# Mutating a minibinder against a DUF1697 protein

The target is the DUF1697 domain-containing protein from Moraxella bovoculi.

Target sequence: MTRYALLLRGVNMMGKNTLVMSRFVQDLTGLGLYNVSHYINSGNVFFDSNRAVVDLYACIQECLAEKHGLGMDFVLVSSDVLHDEWRNLPAFWHDDNLKKEVLFFMPNFDVDGFVALASDWQLKNECLYIGRTAIFWASAKNGSVYRHELIKPKLLKNLSIRNAKTFNAIFDFL

Starting minibinder: MTLTEREAQRLYLRAARLARRGDRAGARRLFARLRRENPEYARNPSPRVILVGAAQELLAEVDRELR

In silico complex, binder last:
Amino acid sequence: MTRYALLLRGVNMMGKNTLVMSRFVQDLTGLGLYNVSHYINSGNVFFDSNRAVVDLYACIQECLAEKHGLGMDFVLVSSDVLHDEWRNLPAFWHDDNLKKEVLFFMPNFDVDGFVALASDWQLKNECLYIGRTAIFWASAKNGSVYRHELIKPKLLKNLSIRNAKTFNAIFDFL
Amino acid sequence: MTLTEREAQRLYLRAARLARRGDRAGARRLFARLRRENPEYARNPSPRVILVGAAQELLAEVDRELR
Repeated sequence: MTRYALLLRGVNMMGKNTLVMSRFVQDLTGLGLYNVSHYINSGNVFFDSNRAVVDLYACIQECLAEKHGLGMDFVLVSSDVLHDEWRNLPAFWHDDNLKKEVLFFMPNFDVDGFVALASDWQLKNECLYIGRTAIFWASAKNGSVYRHELIKPKLLKNLSIRNAKTFNAIFDFL
Repeated sequence: MTLTEREAQRLYLRAARLARRGDRAGARRLFARLRRENPEYARNPSPRVILVGAAQELLAEVDRELR
């Protein structure tokens, strides 16, 4: 039995992509997923399953489309992978004086293309860690130049953003 | 030291891409060059540096092997 985090992108935002989280949790339970719960309304869902990840992805995607009218990709990542990521975060992530955000990779995000793109970036008051599951961004005072690059549509369409508070809270469910 | 900070960053990120693709031997060769040509960058990049998890893991393995 593997524990998973299911992280949606852009749900319940300003009256768009409406998803009633309690109904979604019920529907996922009906698919045979165990111990299904959610955290807040931004699409953080957690469950146990023995099914292969590719089959989980397909059935969840079908449920979103057919029962909720949401044709979308999402992040599906195991508890073990997320805990391993946490243990390997670099020192800057633990600096409480920095503003921090996590940009999770959607299935189609071109990580190697991003690494190549970023090779010419000259960070001043910002830090980036390109992890297994996400880009981890942090900023000191006046350091948001490259955050603006990350939120441009060509990149953002394949990233799911959480602030550090939400990221930390995810681990309470895993 | 023969690499500028900008050149060292490019070399590091090129090595990181090789590591992510599974070319560990290629990545190790580039990290060895980085350590020779800008050891200050290789030792402990500032918080303003781009880090890649797969690259950091391999660099740590190389350091352990040298002990």

Every structure and outcome here is a computer prediction, with nothing measured in a lab.

## Round 1: R21E

R21E, in the binder's first helix, is predicted to weaken binding. Arg21 forms a salt bridge with target Asp112, so glutamate probably replaces attraction with repulsion, though the mutant cannot be placed reliably. The starting design remains the incumbent, the best so far.

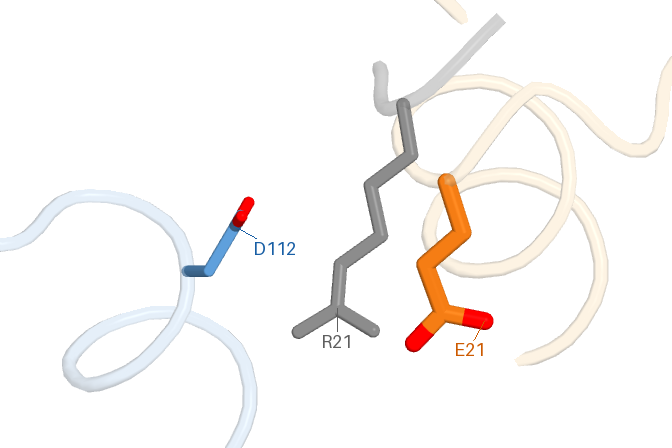
R21E beside target Asp112, with the old side chain gray, the new one orange and the target blue. In every panel, a dashed line is a polar contact in that particular model; the discussion ignores those that don't recur across predictions.

## Round 2: I50D

I50D, in the binder's loop, is predicted to destabilize the complex. Ile50 rests against a hydrophobic patch of target Ala118, Leu123, Leu128 and Ile130. The mutant's position is uncertain, but burying a charge there would likely be costly. Ile50 stays.

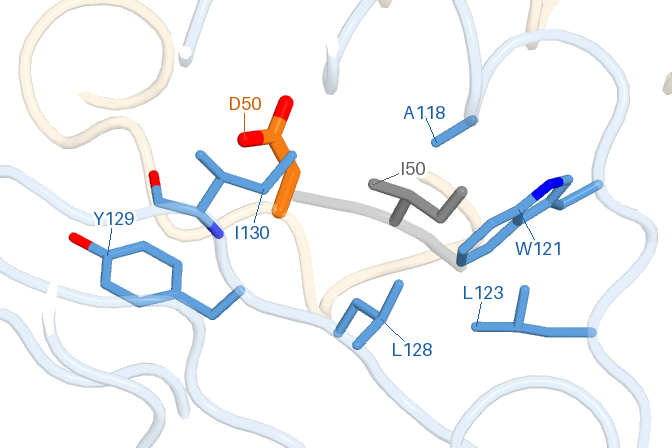
I50D overlaid on the incumbent's pose, near target Ala118, Leu123, Leu128 and Ile130.

## Round 3: R6K

With R6K, in the first helix, predicted binding is about unchanged. Arg6 hydrogen-bonds to the backbone of target Asp120 and lies against Gln122, whereas lysine only grazes them. These contacts seem to contribute little, and the incumbent keeps Arg6.

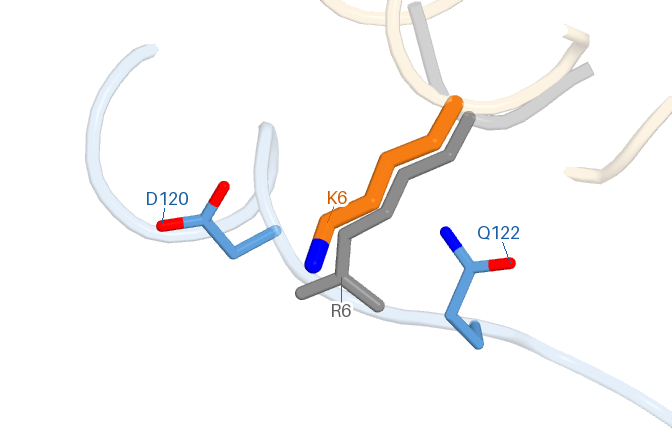
R6K with target Asp120 and Gln122.

## Round 4: I50E

The loop mutation I50E is predicted to weaken binding and is dropped. No dependable structure emerges. Glutamate reaches farther than aspartate, but presumably still brings a charge to the nonpolar patch that isoleucine covers.

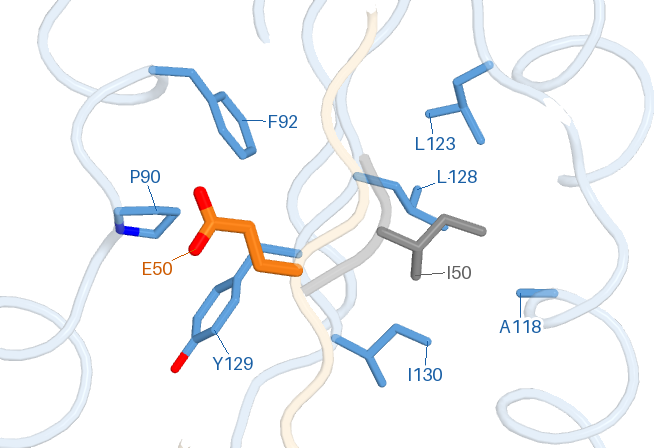
I50E among target residues including Ala118, Leu123, Leu128 and Ile130.

## Round 5: L51P

L51P, next along the loop, is predicted to destabilize the complex. Leu51 touches target Pro90 and Tyr129, while its backbone hydrogen-bonds to those of Leu128 and Ile130. Proline lacks an amide hydrogen and restricts the backbone, so it probably disrupts this strand-like pairing, although its contacts are unresolved. Leu51 is retained.

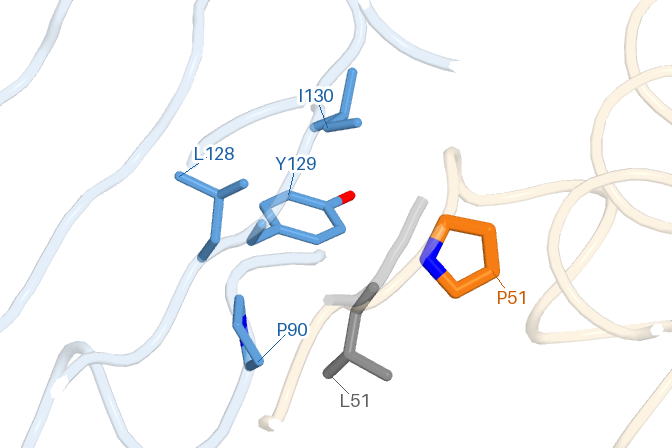
L51P with target Pro90, Leu128, Tyr129 and Ile130.

## Round 6: R20K

In the first helix, R20K is predicted to weaken binding, so the incumbent stands. Arg20 leans on target Val111 and forms a salt bridge with Asp112. Lysine keeps the charge, suggesting that charge alone does not satisfy this site. Without a trustworthy model of the mutant complex, the cause remains unclear.

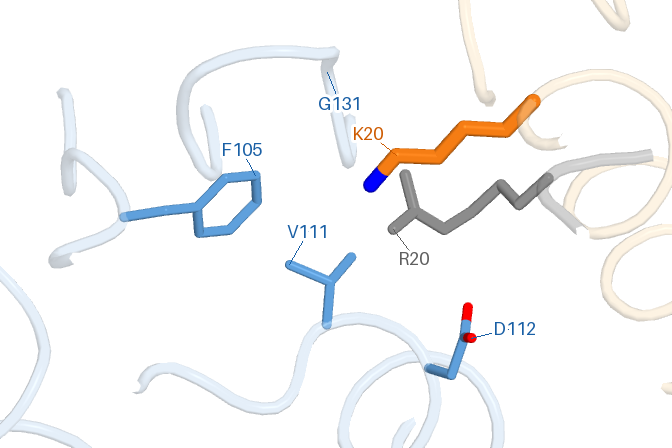
R20K with target Phe105, Val111, Asp112 and Gly131.

## Round 7: V52S

V52S is predicted to destabilize the complex and is set aside. Val52, in the binder's loop, makes a hydrophobic contact with target Ile130. Small, polar serine would likely cover that side chain poorly, though where the mutant sits is uncertain.

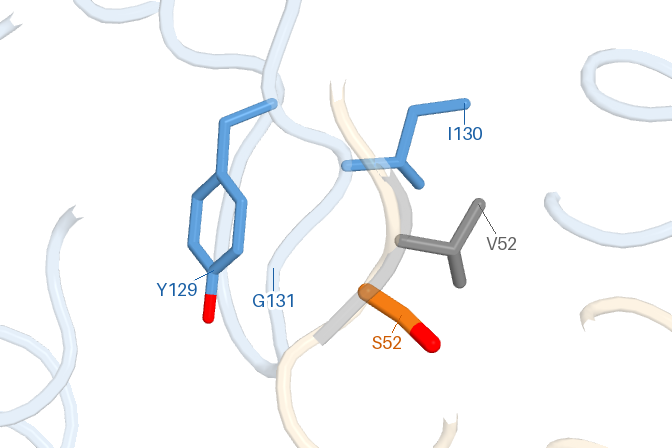
V52S overlaid on the incumbent's pose, with target Tyr129, Ile130 and Gly131.

## Round 8: Q9F

Weaker binding is predicted for Q9F, in the first helix. Gln9 hydrogen-bonds to the target backbone at Ser119 and Trp121. The mutant yields no reliable arrangement, but a phenyl ring cannot make such bonds, which may explain the loss. Gln9 stays.

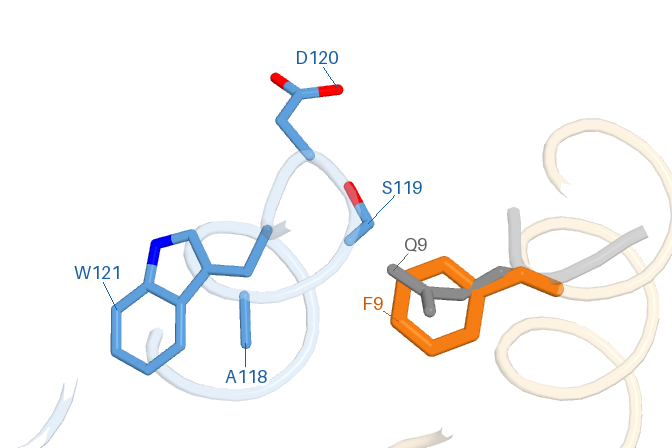
Q9F with target Ala118, Ser119, Asp120 and Trp121.

## Round 9: R48V

R48V, in the loop, leaves the predicted stability of the complex about the same. Arg48 lies against target Leu123 and Lys124 and hydrogen-bonds to the Lys124 backbone. Valine keeps the packing without the bond, so both bond and charge appear dispensable. The incumbent is unchanged.

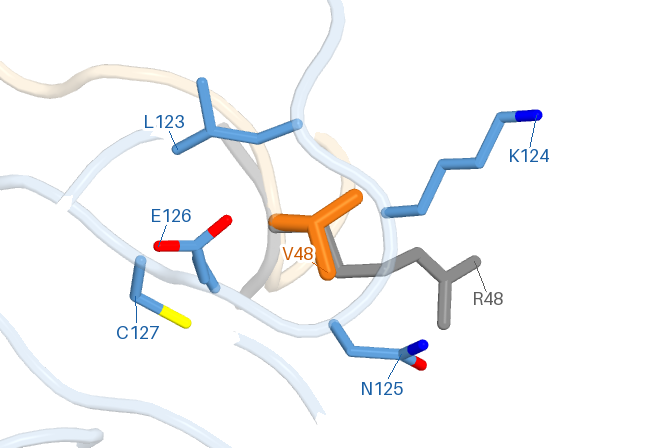
R48V beside the target stretch from Leu123 to Cys127.

## Round 10: I50Y

I50Y is predicted to weaken binding and is not kept. Tyrosine is largely hydrophobic, but its rigid ring and hydroxyl may not fit where isoleucine nestles against target Leu123 and Leu128. The modelled complex is too uncertain to confirm this.

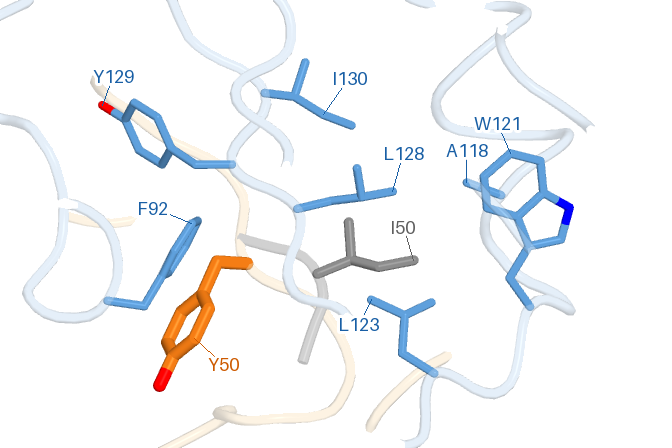
I50Y overlaid on the incumbent's pose, near target Ala118, Trp121, Leu123 and Leu128.

## Round 11: I50K

I50K is predicted to destabilize the complex, leaving the incumbent in place. Lysine's contacts cannot be read with confidence. Since charges of either sign lose to isoleucine, the likely problem is stripping water from a charged group against the target's hydrophobic patch.

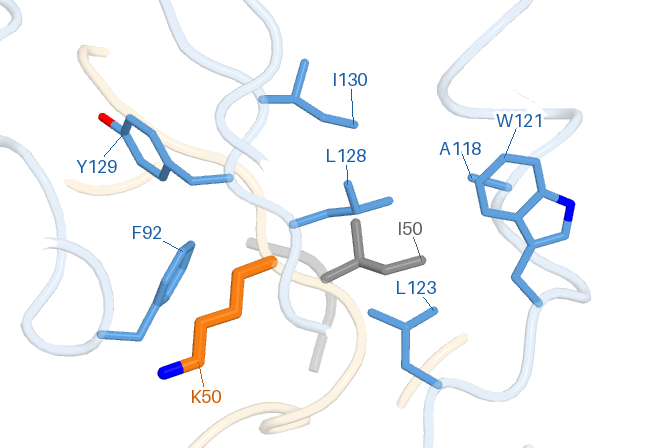
I50K overlaid on the incumbent's pose, near target Phe92, Leu123, Leu128 and Ile130.

## Round 12: R10V

R10V, in the first helix, is predicted to weaken binding and is discarded. Arg10 touches target Ser119 and forms a salt bridge with Asp120. The mutant has no clear placement, but valine cannot pair with that charge and is a poorer helix former, and either could matter.

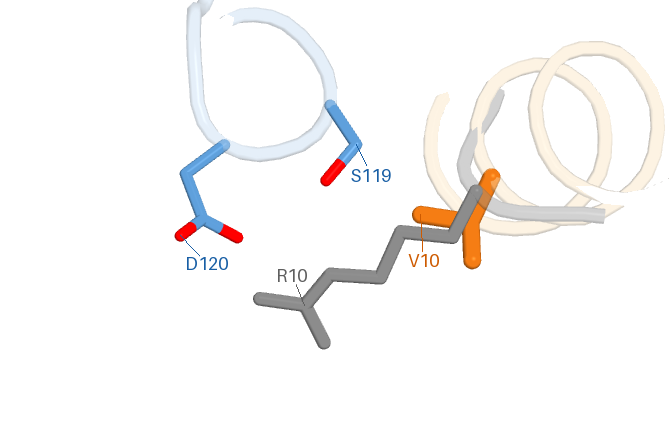
R10V with target Ser119 and Asp120.

## Round 13: R48Y

R48Y is predicted to strengthen binding. Tyrosine gives up arginine's hydrogen bond but keeps the packing against target Leu123 and Lys124, extending it to Asn125, Glu126, Cys127 and Ala140. The broad ring apparently covers surface that arginine and valine miss, outweighing a lost contact between binder Ile50 and target Ile130. This mutant becomes the incumbent.

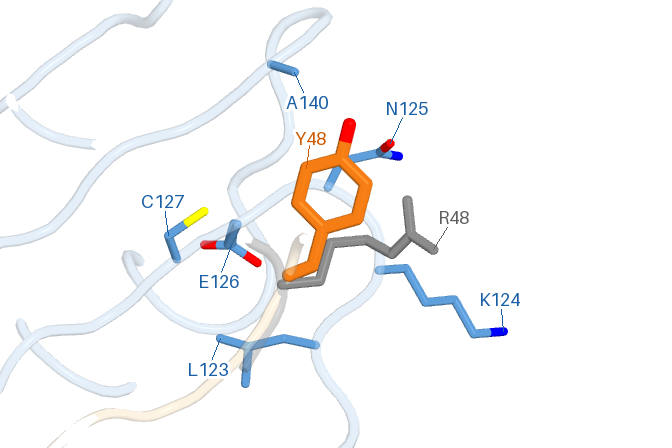
R48Y with target Leu123 through Cys127 and Ala140.

## Round 14: R20L

Added to R48Y, R20L is predicted to stabilize the complex greatly. Leucine keeps the contact with target Val111 and gives up the salt bridge to Asp112. That aspartate gains a salt bridge from binder Arg17 and packing from binder Arg21, while binder Gln9 loses its hydrogen bond to target Ser119.

A plausible reading is that nonpolar leucine suits Val111 better than arginine or lysine does, while neighbouring arginines satisfy the nearby charge. R20L+R48Y is the new incumbent.

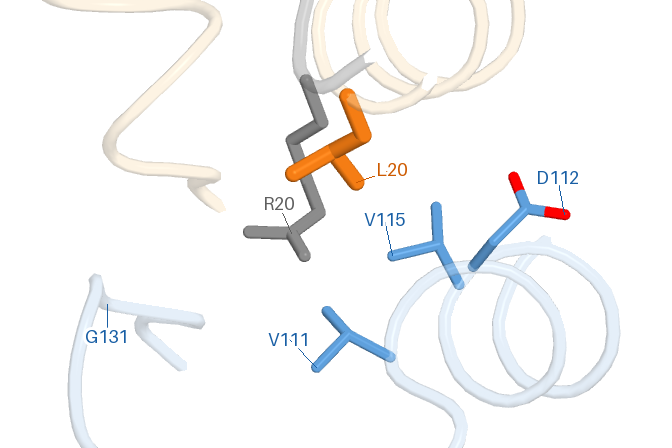
R20L with target Val111, Asp112, Val115 and Gly131.

## Round 15: Q9R

Q9R is predicted to weaken binding sharply. The incumbent's Gln9 hydrogen-bonds to the backbone of target Trp121, and arginine bonds to both Trp121 and Ser119. Binder Leu20 also gains contact with target Val115.

Elsewhere on the helix, however, Arg6 leaves target Gln122, Arg10 loses its salt bridge to target Asp120, and Leu13 parts from target Val115. The longer side chain may win its bond at the expense of the whole helix's fit. Gln9 is retained.

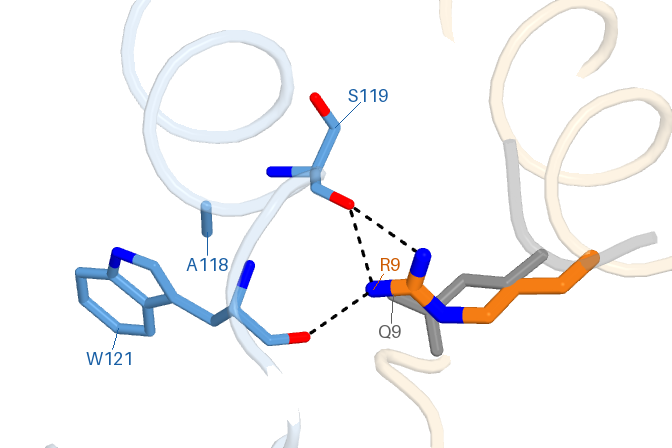
Q9R with target Ala118, Ser119 and Trp121.

## Round 16: Y48I

Y48I is predicted to destabilize the complex severely, and the incumbent holds. In that design Tyr48 lies against target Leu123, Lys124, Asn125 and Cys127, whereas isoleucine makes no consistent contact. Losing the ring's coverage is the likely cause, though the contacts do not explain why the similar valine kept its packing in the starting design.

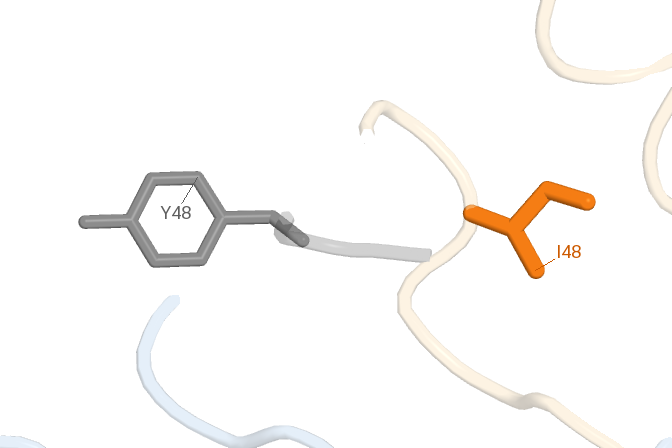
Y48I with the incumbent binder overlaid on the new pose and no target residue near enough to draw.

## The final design: R20L+R48Y

The best design carries R20L+R48Y and is predicted to bind far more strongly than the start, with a confidently modelled interface.

Final sequence: MTLTEREAQRLYLRAARLALRGDRAGARRLFARLRRENPEYARNPSPYVILVGAAQELLAEVDRELR

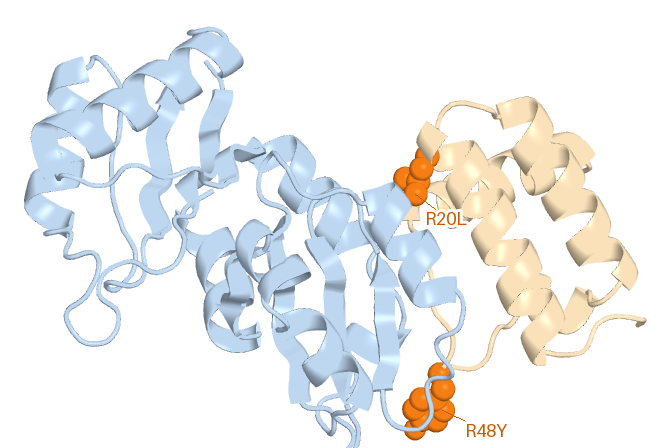
The final complex, with the target pale blue, the binder pale orange and the R20L+R48Y side chains as orange spheres.

## What this target wants from a binder

In the binder's loop, the predictions favor hydrophobic packing and backbone pairing. Tyr48 spreads an aromatic ring over the target around Leu123 to Cys127, Ile50 fits the patch of Ala118, Leu123, Leu128 and Ile130, and Val52 covers Ile130. Leu51 and the nearby Gly53 hydrogen-bond to the backbone of the target strand.

Along the first helix, they favor nonpolar Leu13 and Leu20 against target Val115 and Val111, respectively, and a glutamine at position 9 bonding to the target backbone. Positive side chains meet the target's acids, with Arg10 at Asp120 and Arg17 and Arg21 at Asp112. Position 6 tolerates lysine.

The predictions disfavor charge or tyrosine at binder position 50, proline at 51, serine at 52 and isoleucine in place of Tyr48. On the helix, they argue against phenylalanine or arginine at 9, valine at 10, lysine at 20 and charge reversal at 21.